# Substitutions in a nanobody designed against an AprI/Inh family inhibitor

Target, an AprI/Inh family metalloprotease inhibitor from an unclassified Pseudomonas: MTPQTLSCRAAAWLLATLMMFYGAITMASSLLLADPSELVGHWQLQQAAQPGNSCALDLLQNAALGDGAECLSKWIGEAAVGWFPEPDGIAITGREGSRVIFFSRQKEGLYEARLKTDELIVLQRAR

Starting nanobody, numbered sequentially along the chain: QVQLQESGGGLVQAGGSLRLSCAASGRTDSIYIMGWFRQAPGKEREFVTAIITKVDFANYADSVKGRFTISRDNAKNTAYLQMNSLKPEDTAVYYCAGQEGFGGYAESEFDYWGQGTQVTVSS

Co-folded model of the target and the binder:
Amino acid sequence: MTPQTLSCRAAAWLLATLMMFYGAITMASSLLLADPSELVGHWQLQQAAQPGNSCALDLLQNAALGDGAECLSKWIGEAAVGWFPEPDGIAITGREGSRVIFFSRQKEGLYEARLKTDELIVLQRAR
Amino acid sequence: QVQLQESGGGLVQAGGSLRLSCAASGRTDSIYIMGWFRQAPGKEREFVTAIITKVDFANYADSVKGRFTISRDNAKNTAYLQMNSLKPEDTAVYYCAGQEGFGGYAESEFDYWGQGTQVTVSS
């Protein structure tokens, strides 16, 4: 092989790998990522086995949790202080910003998570 | 609109088994919970069981736990109630019900109702 033919092949490989990486990004974009403004507001948490075990949960514009944060913290056994949208869900964050629980989207306005006890909890917009 | 239609009711001897079906039609993708209520003569309609349609999470009234099993076939938009070890006190009209969100299991939280199917358990 001559040096010039090798250089042309290397350039083609870099372009092909970029195209494959771009394709992977477009396939990943099929995941639903909500705008934070669509999620801000009043929600309700319920335990699916015992719906009387419920809390309000407020998602605030500043990415903080409002009313109900202490109730959720008790259910998960660690501090729940903030939130942000992730693909196909809502992450709840602790004092240091790490995810402490993830609510998976089941439909618009309705999300689910599992506690460490495997108990199913439902997060949905307040009526 | 969502329509619910029960089938499979009938007369059965105590200790026997019966399987009810609830077929959903219309905008079935809007249903989050499918469940069963029952009403005995002279009594209020009471919760029996419900299942969340996209996951295998079911809740049961204490009076039927261990004897009744709810299941679903999402491809057919159909919920099933397998009733085993039937007792005369299980005699009732059984109603299929559906809920678009999760409001709990109180009767008032269910949006859609079937017409009911009679189950009679003889001693």

All structures and changes in binding described here were computed, not measured.

## F57W, F102V and Y105N

Given F57W, F102V and Y105N, the model predicted greatly diminished binding. In CDR2, F57 had packed against target A48, A49 and L120. In CDR3, F102 had lain against target Q46, A48, P51 and V122, while Y105 met A48 and P51. With all three rings replaced, no reliable binding mode emerged.

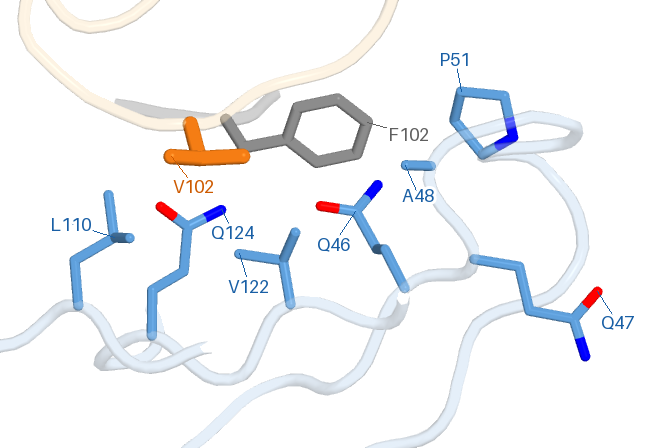
F102V overlaid on the earlier pose near target Q46, A48, P51 and V122, with the old side chain gray, the new one orange and the target blue. In every panel, a dashed line is a polar contact in that particular model; the text goes by what most predictions agree on, which may be fewer bonds.

## Q99R, F102Y and Y105V

With Q99R, F102Y and Y105V, the variant was expected to fall far short of the template, still the starting design. Q99 had made no stable contact. Tyrosine added a hydroxyl to the packed ring at 102, and valine removed the ring at 105. The complex could not be modelled confidently, leaving the cause unresolved.

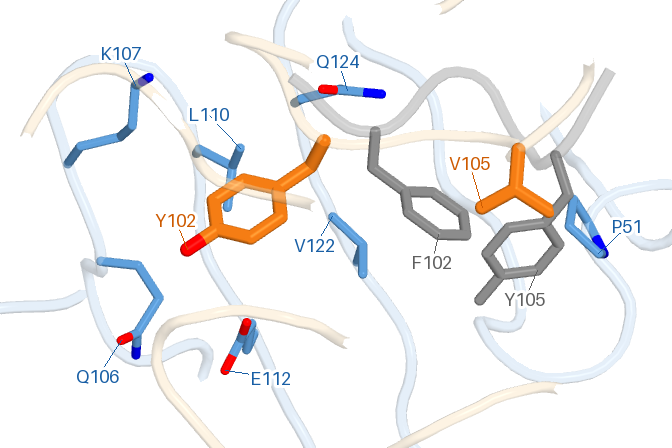
F102Y and Y105V overlaid on the earlier pose near target P51, V122 and Q124.

## S30Y, Y32L, N59I and E109A

Predicted affinity dropped sharply with S30Y, Y32L, N59I and E109A, and the pose became uncertain. In CDR1, the S30 backbone had hydrogen-bonded to target K107, while Y32 had packed against target L110 and E112 and hydrogen-bonded to the latter. Leucine could not supply that side-chain bond, nor could alanine preserve the salt bridge from E109 to target R127.

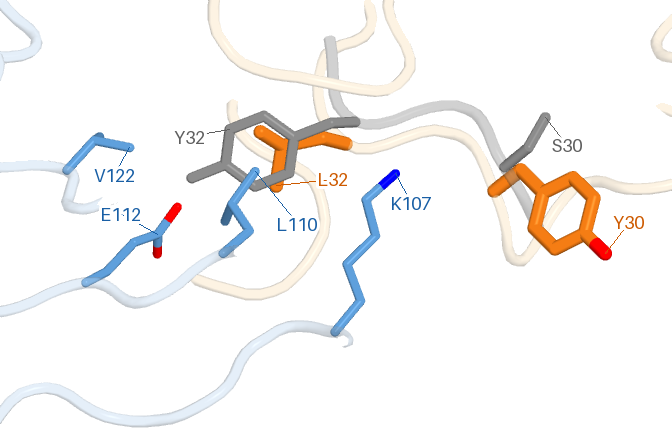
Y32L and S30Y near target K107, L110 and E112.

## K54R, F57I, G101F and F110Y

Together, K54R, F57I, G101F and F110Y were a predicted improvement for binding, and the variant became the template. G101 had only grazed the target, whereas F101 packed against target K107 and L110. Covering these long aliphatic side chains plausibly helped, although no variant isolated the effect.

R54 still only brushed target Q106, Y110 made no stable contact, and the smaller I57 retained only target L120. Y105 lost its packing against target A48, and E109 its salt bridge.

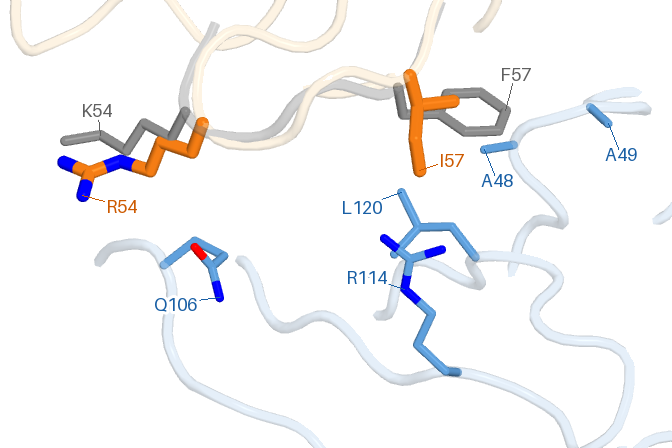
F57I and K54R near target A48, A49, Q106 and L120.

## I57M

Given I57M, the model predicted essentially unaltered binding, so I57 stayed. Flexible methionine reached target A48 and A49 as well as L120, and the lost Y105 packing and E109 salt bridge returned. These added contacts brought no evident advantage.

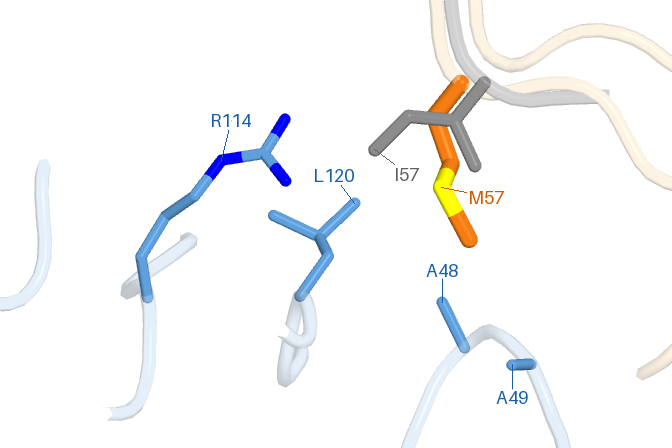
I57M beside target A48, A49 and L120.

## S30A, Y32S, F101L and Y105H

Carrying S30A, Y32S, F101L and Y105H, the variant was expected to bind far less well than the template. No dependable pose was found. Serine kept a hydroxyl at 32 but presumably lacked the reach to meet target E112, while leucine offered less surface than F101 to target K107 and L110.

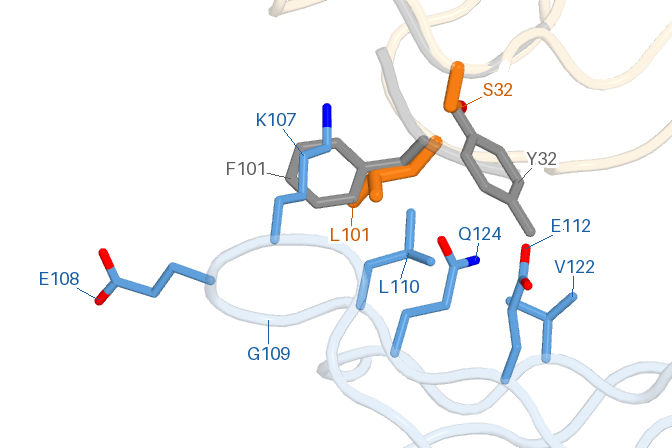
F101L and Y32S overlaid on the earlier pose near target K107, L110 and E112.

## Y32A, N59W and Y105M

Computed affinity decreased steeply with Y32A, N59W and Y105M, and the nanobody could not be placed reliably. Alanine removed both the ring and hydroxyl of Y32. Tryptophan added bulk where N59 had skimmed target A49, and methionine lacked the group with which Y105 had bonded to the target A48 backbone.

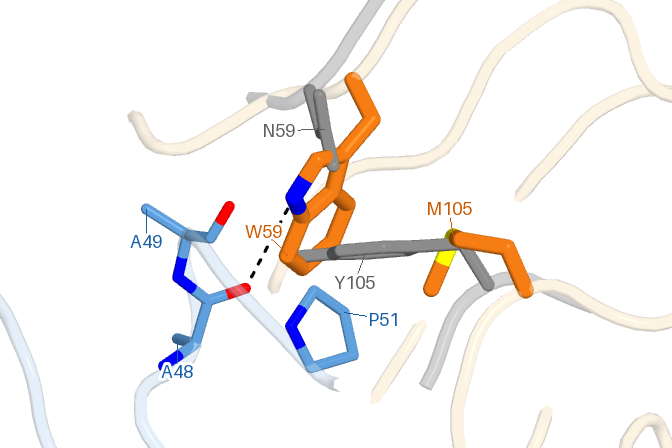
N59W and Y105M near target A48, A49 and P51.

## Y32L, I57F and Y105L

Introduced together, Y32L, I57F and Y105L were a major predicted setback, with no trustworthy pose. Phenylalanine at 57 had been accommodated in the starting design, so suspicion fell on the two leucines, each of which removed a hydrogen-bonding tyrosine.

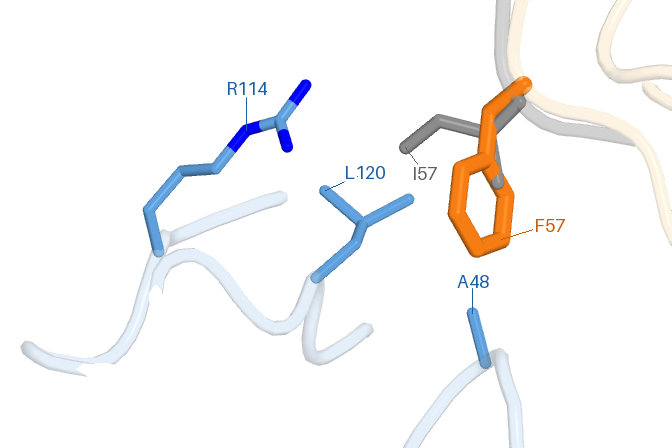
I57F overlaid on the earlier pose near target A48, R114 and L120.

## Y105N

Given Y105N alone, the model predicted little change in binding, and the template was retained. Asparagine gave up the hydrogen bond to target A48 and the packing against P51. Meanwhile, binder R54 formed a salt bridge with target E112, and I57 reached target A48. Y105 therefore appeared dispensable, suggesting that the earlier losses owed more to its companion substitutions.

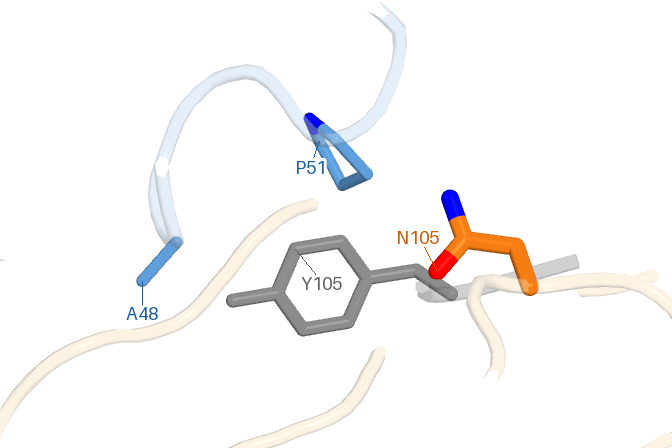
Y105N beside target A48 and P51.

## F102D

With F102D, the variant was expected to trail the template by a wide margin, and it had no convincing pose. This single substitution put a short, charged side chain where the ring had covered target Q46, A48, P51 and V122. Lost packing and the cost of stripping water from a carboxylate probably both contributed.

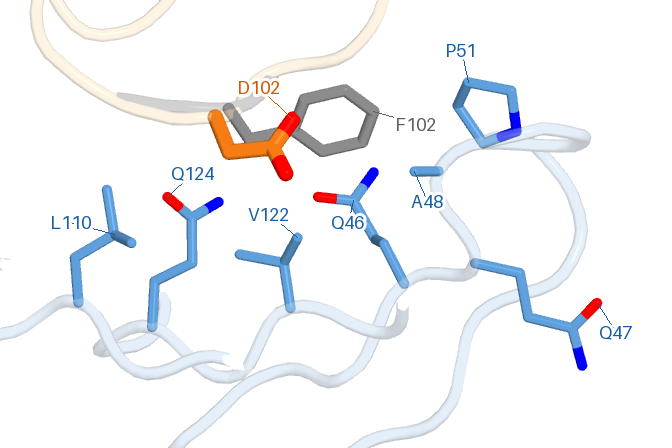
F102D overlaid on the earlier pose near target Q46, A48, P51 and V122.

## Y32H, F102S, G103V and Y105V

Predicted affinity fell heavily with Y32H, F102S, G103V and Y105V, and no binding mode was well defined. Serine withdrew the hydrophobic bulk at 102, while histidine shortened the reach toward target E112. Valine may also have constrained the loop at G103, which had only grazed target Q46 and Q124.

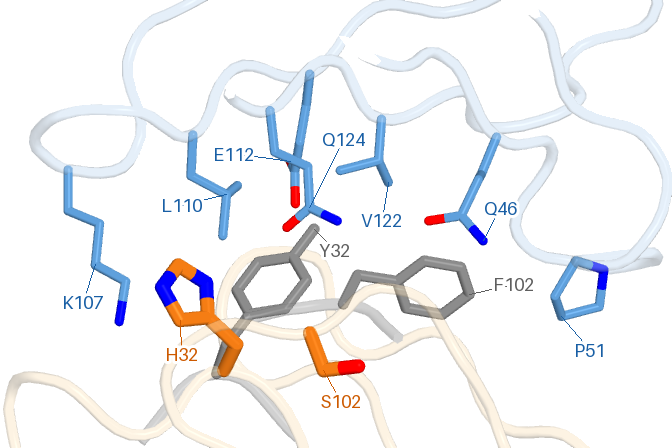
F102S and Y32H overlaid on the earlier pose near target Q46, L110, E112 and V122.

## I33T

Introduced into CDR1, I33T was a large predicted improvement and was carried forward. Neither isoleucine nor threonine made stable contact with the target. Elsewhere, binder R54 paired with target E112, I57 gained target A48 and A49, and Y105 lost its hydrogen bond. Similar changes had accompanied the neutral Y105N, so they did not explain the gain. The smaller, more polar residue may have let the neighboring loops settle differently.

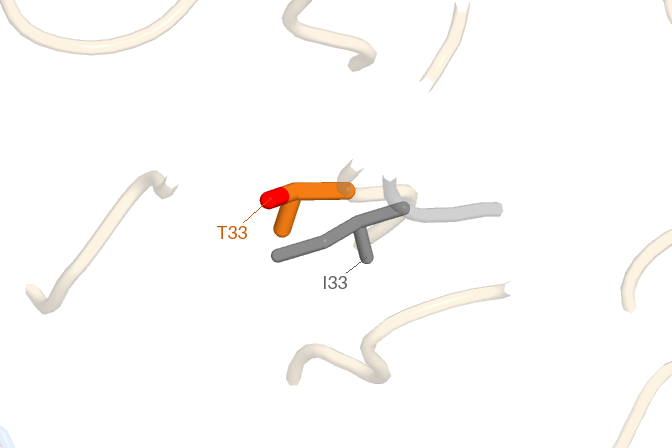
I33T, with no target residue close enough to be drawn.

## S30L, E100L, F102Y and G104L

Given S30L, E100L, F102Y and G104L, the model predicted much weaker binding. L30 and L100 preserved the hydrogen bonds to target K107, which used their backbones. Y102 gained a hydrogen bond to the target A48 backbone but lost P51, now contacted by L104. Backbone bonds from binder positions 102 and 109 to target R127 disappeared, perhaps because the added bulk displaced CDR3.

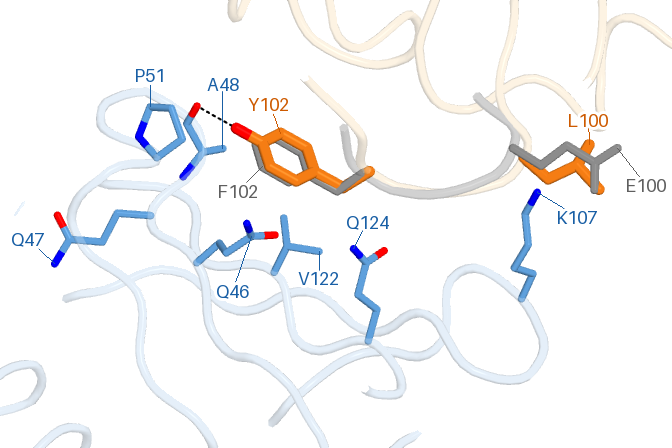
F102Y and E100L near target Q46, A48, K107 and V122.

## Y32L, I57H and N59Q

With Y32L, I57H and N59Q, the variant was expected to fall well below the template. L32 kept target L110 but lost E112. H57 preserved its predecessor's packing, while Q59 bonded to the backbone of target A49 instead of A48 and stopped packing against A49 and P51. The nanobody shifted, breaking the R54 salt bridge and the S30 and E100 bonds to target K107. New contacts from binder D29 and F101 evidently did not compensate.

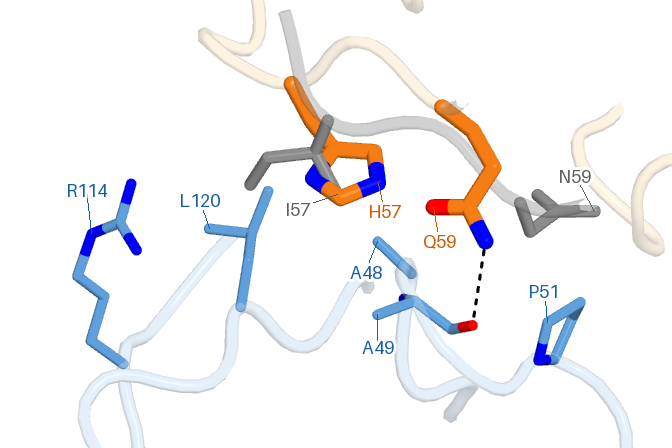
I57H and N59Q near target A48, A49, P51 and L120.

## Y32K, I52V, E100A and F102H

Computed affinity declined greatly with Y32K, I52V, E100A and F102H, leaving the pose undetermined. Lysine might have paired with target E112, but it lacked the ring that had covered L110, and histidine made position 102 more polar. I52 had made only glancing contacts, and E100 had bonded through its backbone, making those two less likely causes.

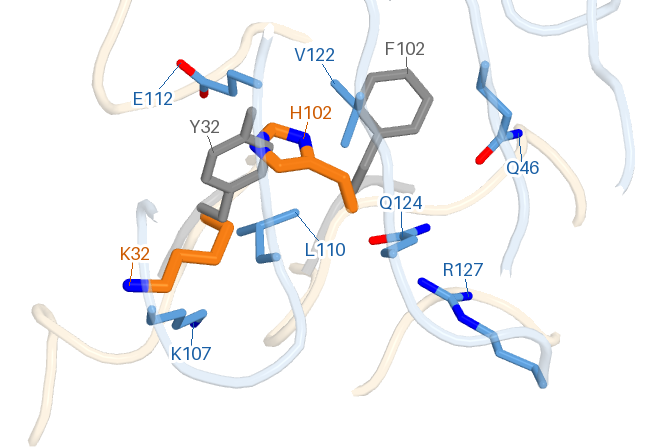
F102H and Y32K overlaid on the earlier pose near target Q46, L110, E112 and V122.

## D56G, Q99A and F102L

In combination, D56G, Q99A and F102L improved predicted binding and gave the new template. Neither G56 nor A99 made stable contact. L102 gave up target A48, P51 and R127 but kept its packing against Q46 and V122 and its backbone bond to Q124. Binder I52 now reached target A48 and F101 reached Q124, while N59 lost its A48 bond and A49 packing. Position 102 thus did not require a ring, although the gain could not be assigned to leucine alone.

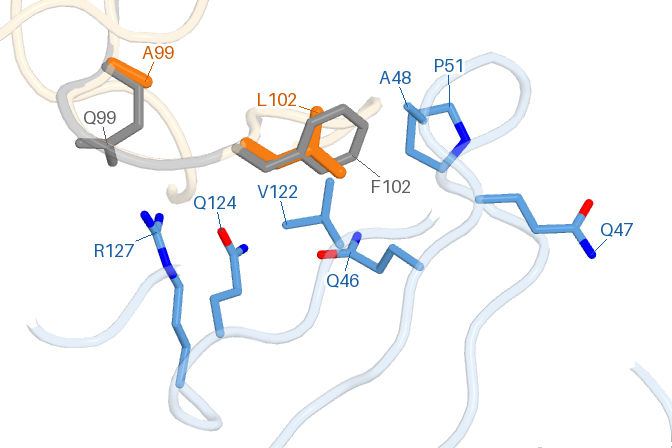
F102L and Q99A near target Q46, V122, Q124 and R127.

## Y32W

Given Y32W, the model predicted severely diminished binding, and Y32 was retained. Tryptophan packed against target Q106 and L110 but lost both the packing and hydrogen bond with E112. Binder F101 also lost target Q124, while Y105 gained target G52. A larger ring apparently could not replace tyrosine's fit and well-placed hydroxyl.

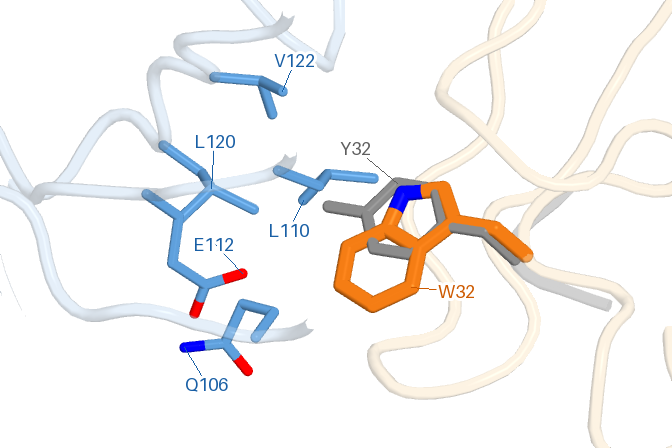
Y32W beside target Q106, L110 and E112.

## What this target favors

The best design carried I33T, K54R, D56G, F57I, Q99A, G101F, F102L and F110Y. It had a confidently modelled interface and was predicted to bind far better than the starting nanobody.

Final sequence: QVQLQESGGGLVQAGGSLRLSCAASGRTDSIYTMGWFRQAPGKEREFVTAIITRVGIANYADSVKGRFTISRDNAKNTAYLQMNSLKPEDTAVYYCAGAEFLGGYAESEYDYWGQGTQVTVSS

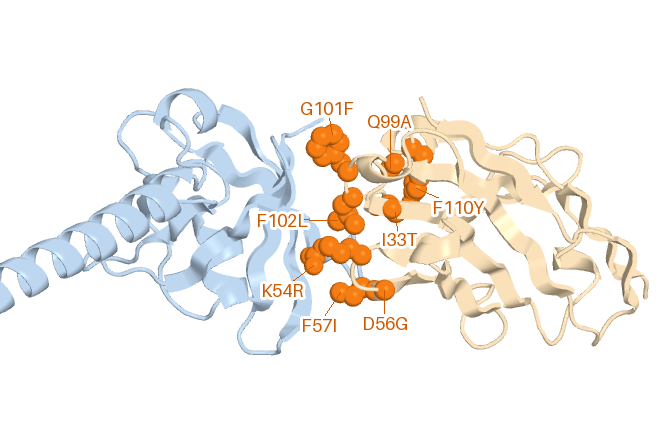
The final complex, with the target pale blue, the binder pale orange and side chains differing from the start as orange spheres.

The predictions favored tyrosine at binder position 32, packing against target L110 and hydrogen-bonding to E112, and leucine or phenylalanine at 102, covering target Q46 and V122. Phenylalanine at 101 against target K107 and L110, and arginine at 54 opposite E112, suited the interface, though neither was tested alone. Backbone bonds from binder positions 30 and 100 to target K107, 102 to Q124 and 109 to R127 supported this arrangement.

Position 57 accepted isoleucine or methionine against target L120, and 105 tolerated asparagine. Threonine was strongly favored over isoleucine at 33 despite making no stable contact. The predictions argued against replacing Y32, putting aspartate at 102 (and, less certainly, other polar or small residues), or treating additional contacts as proof of tighter binding.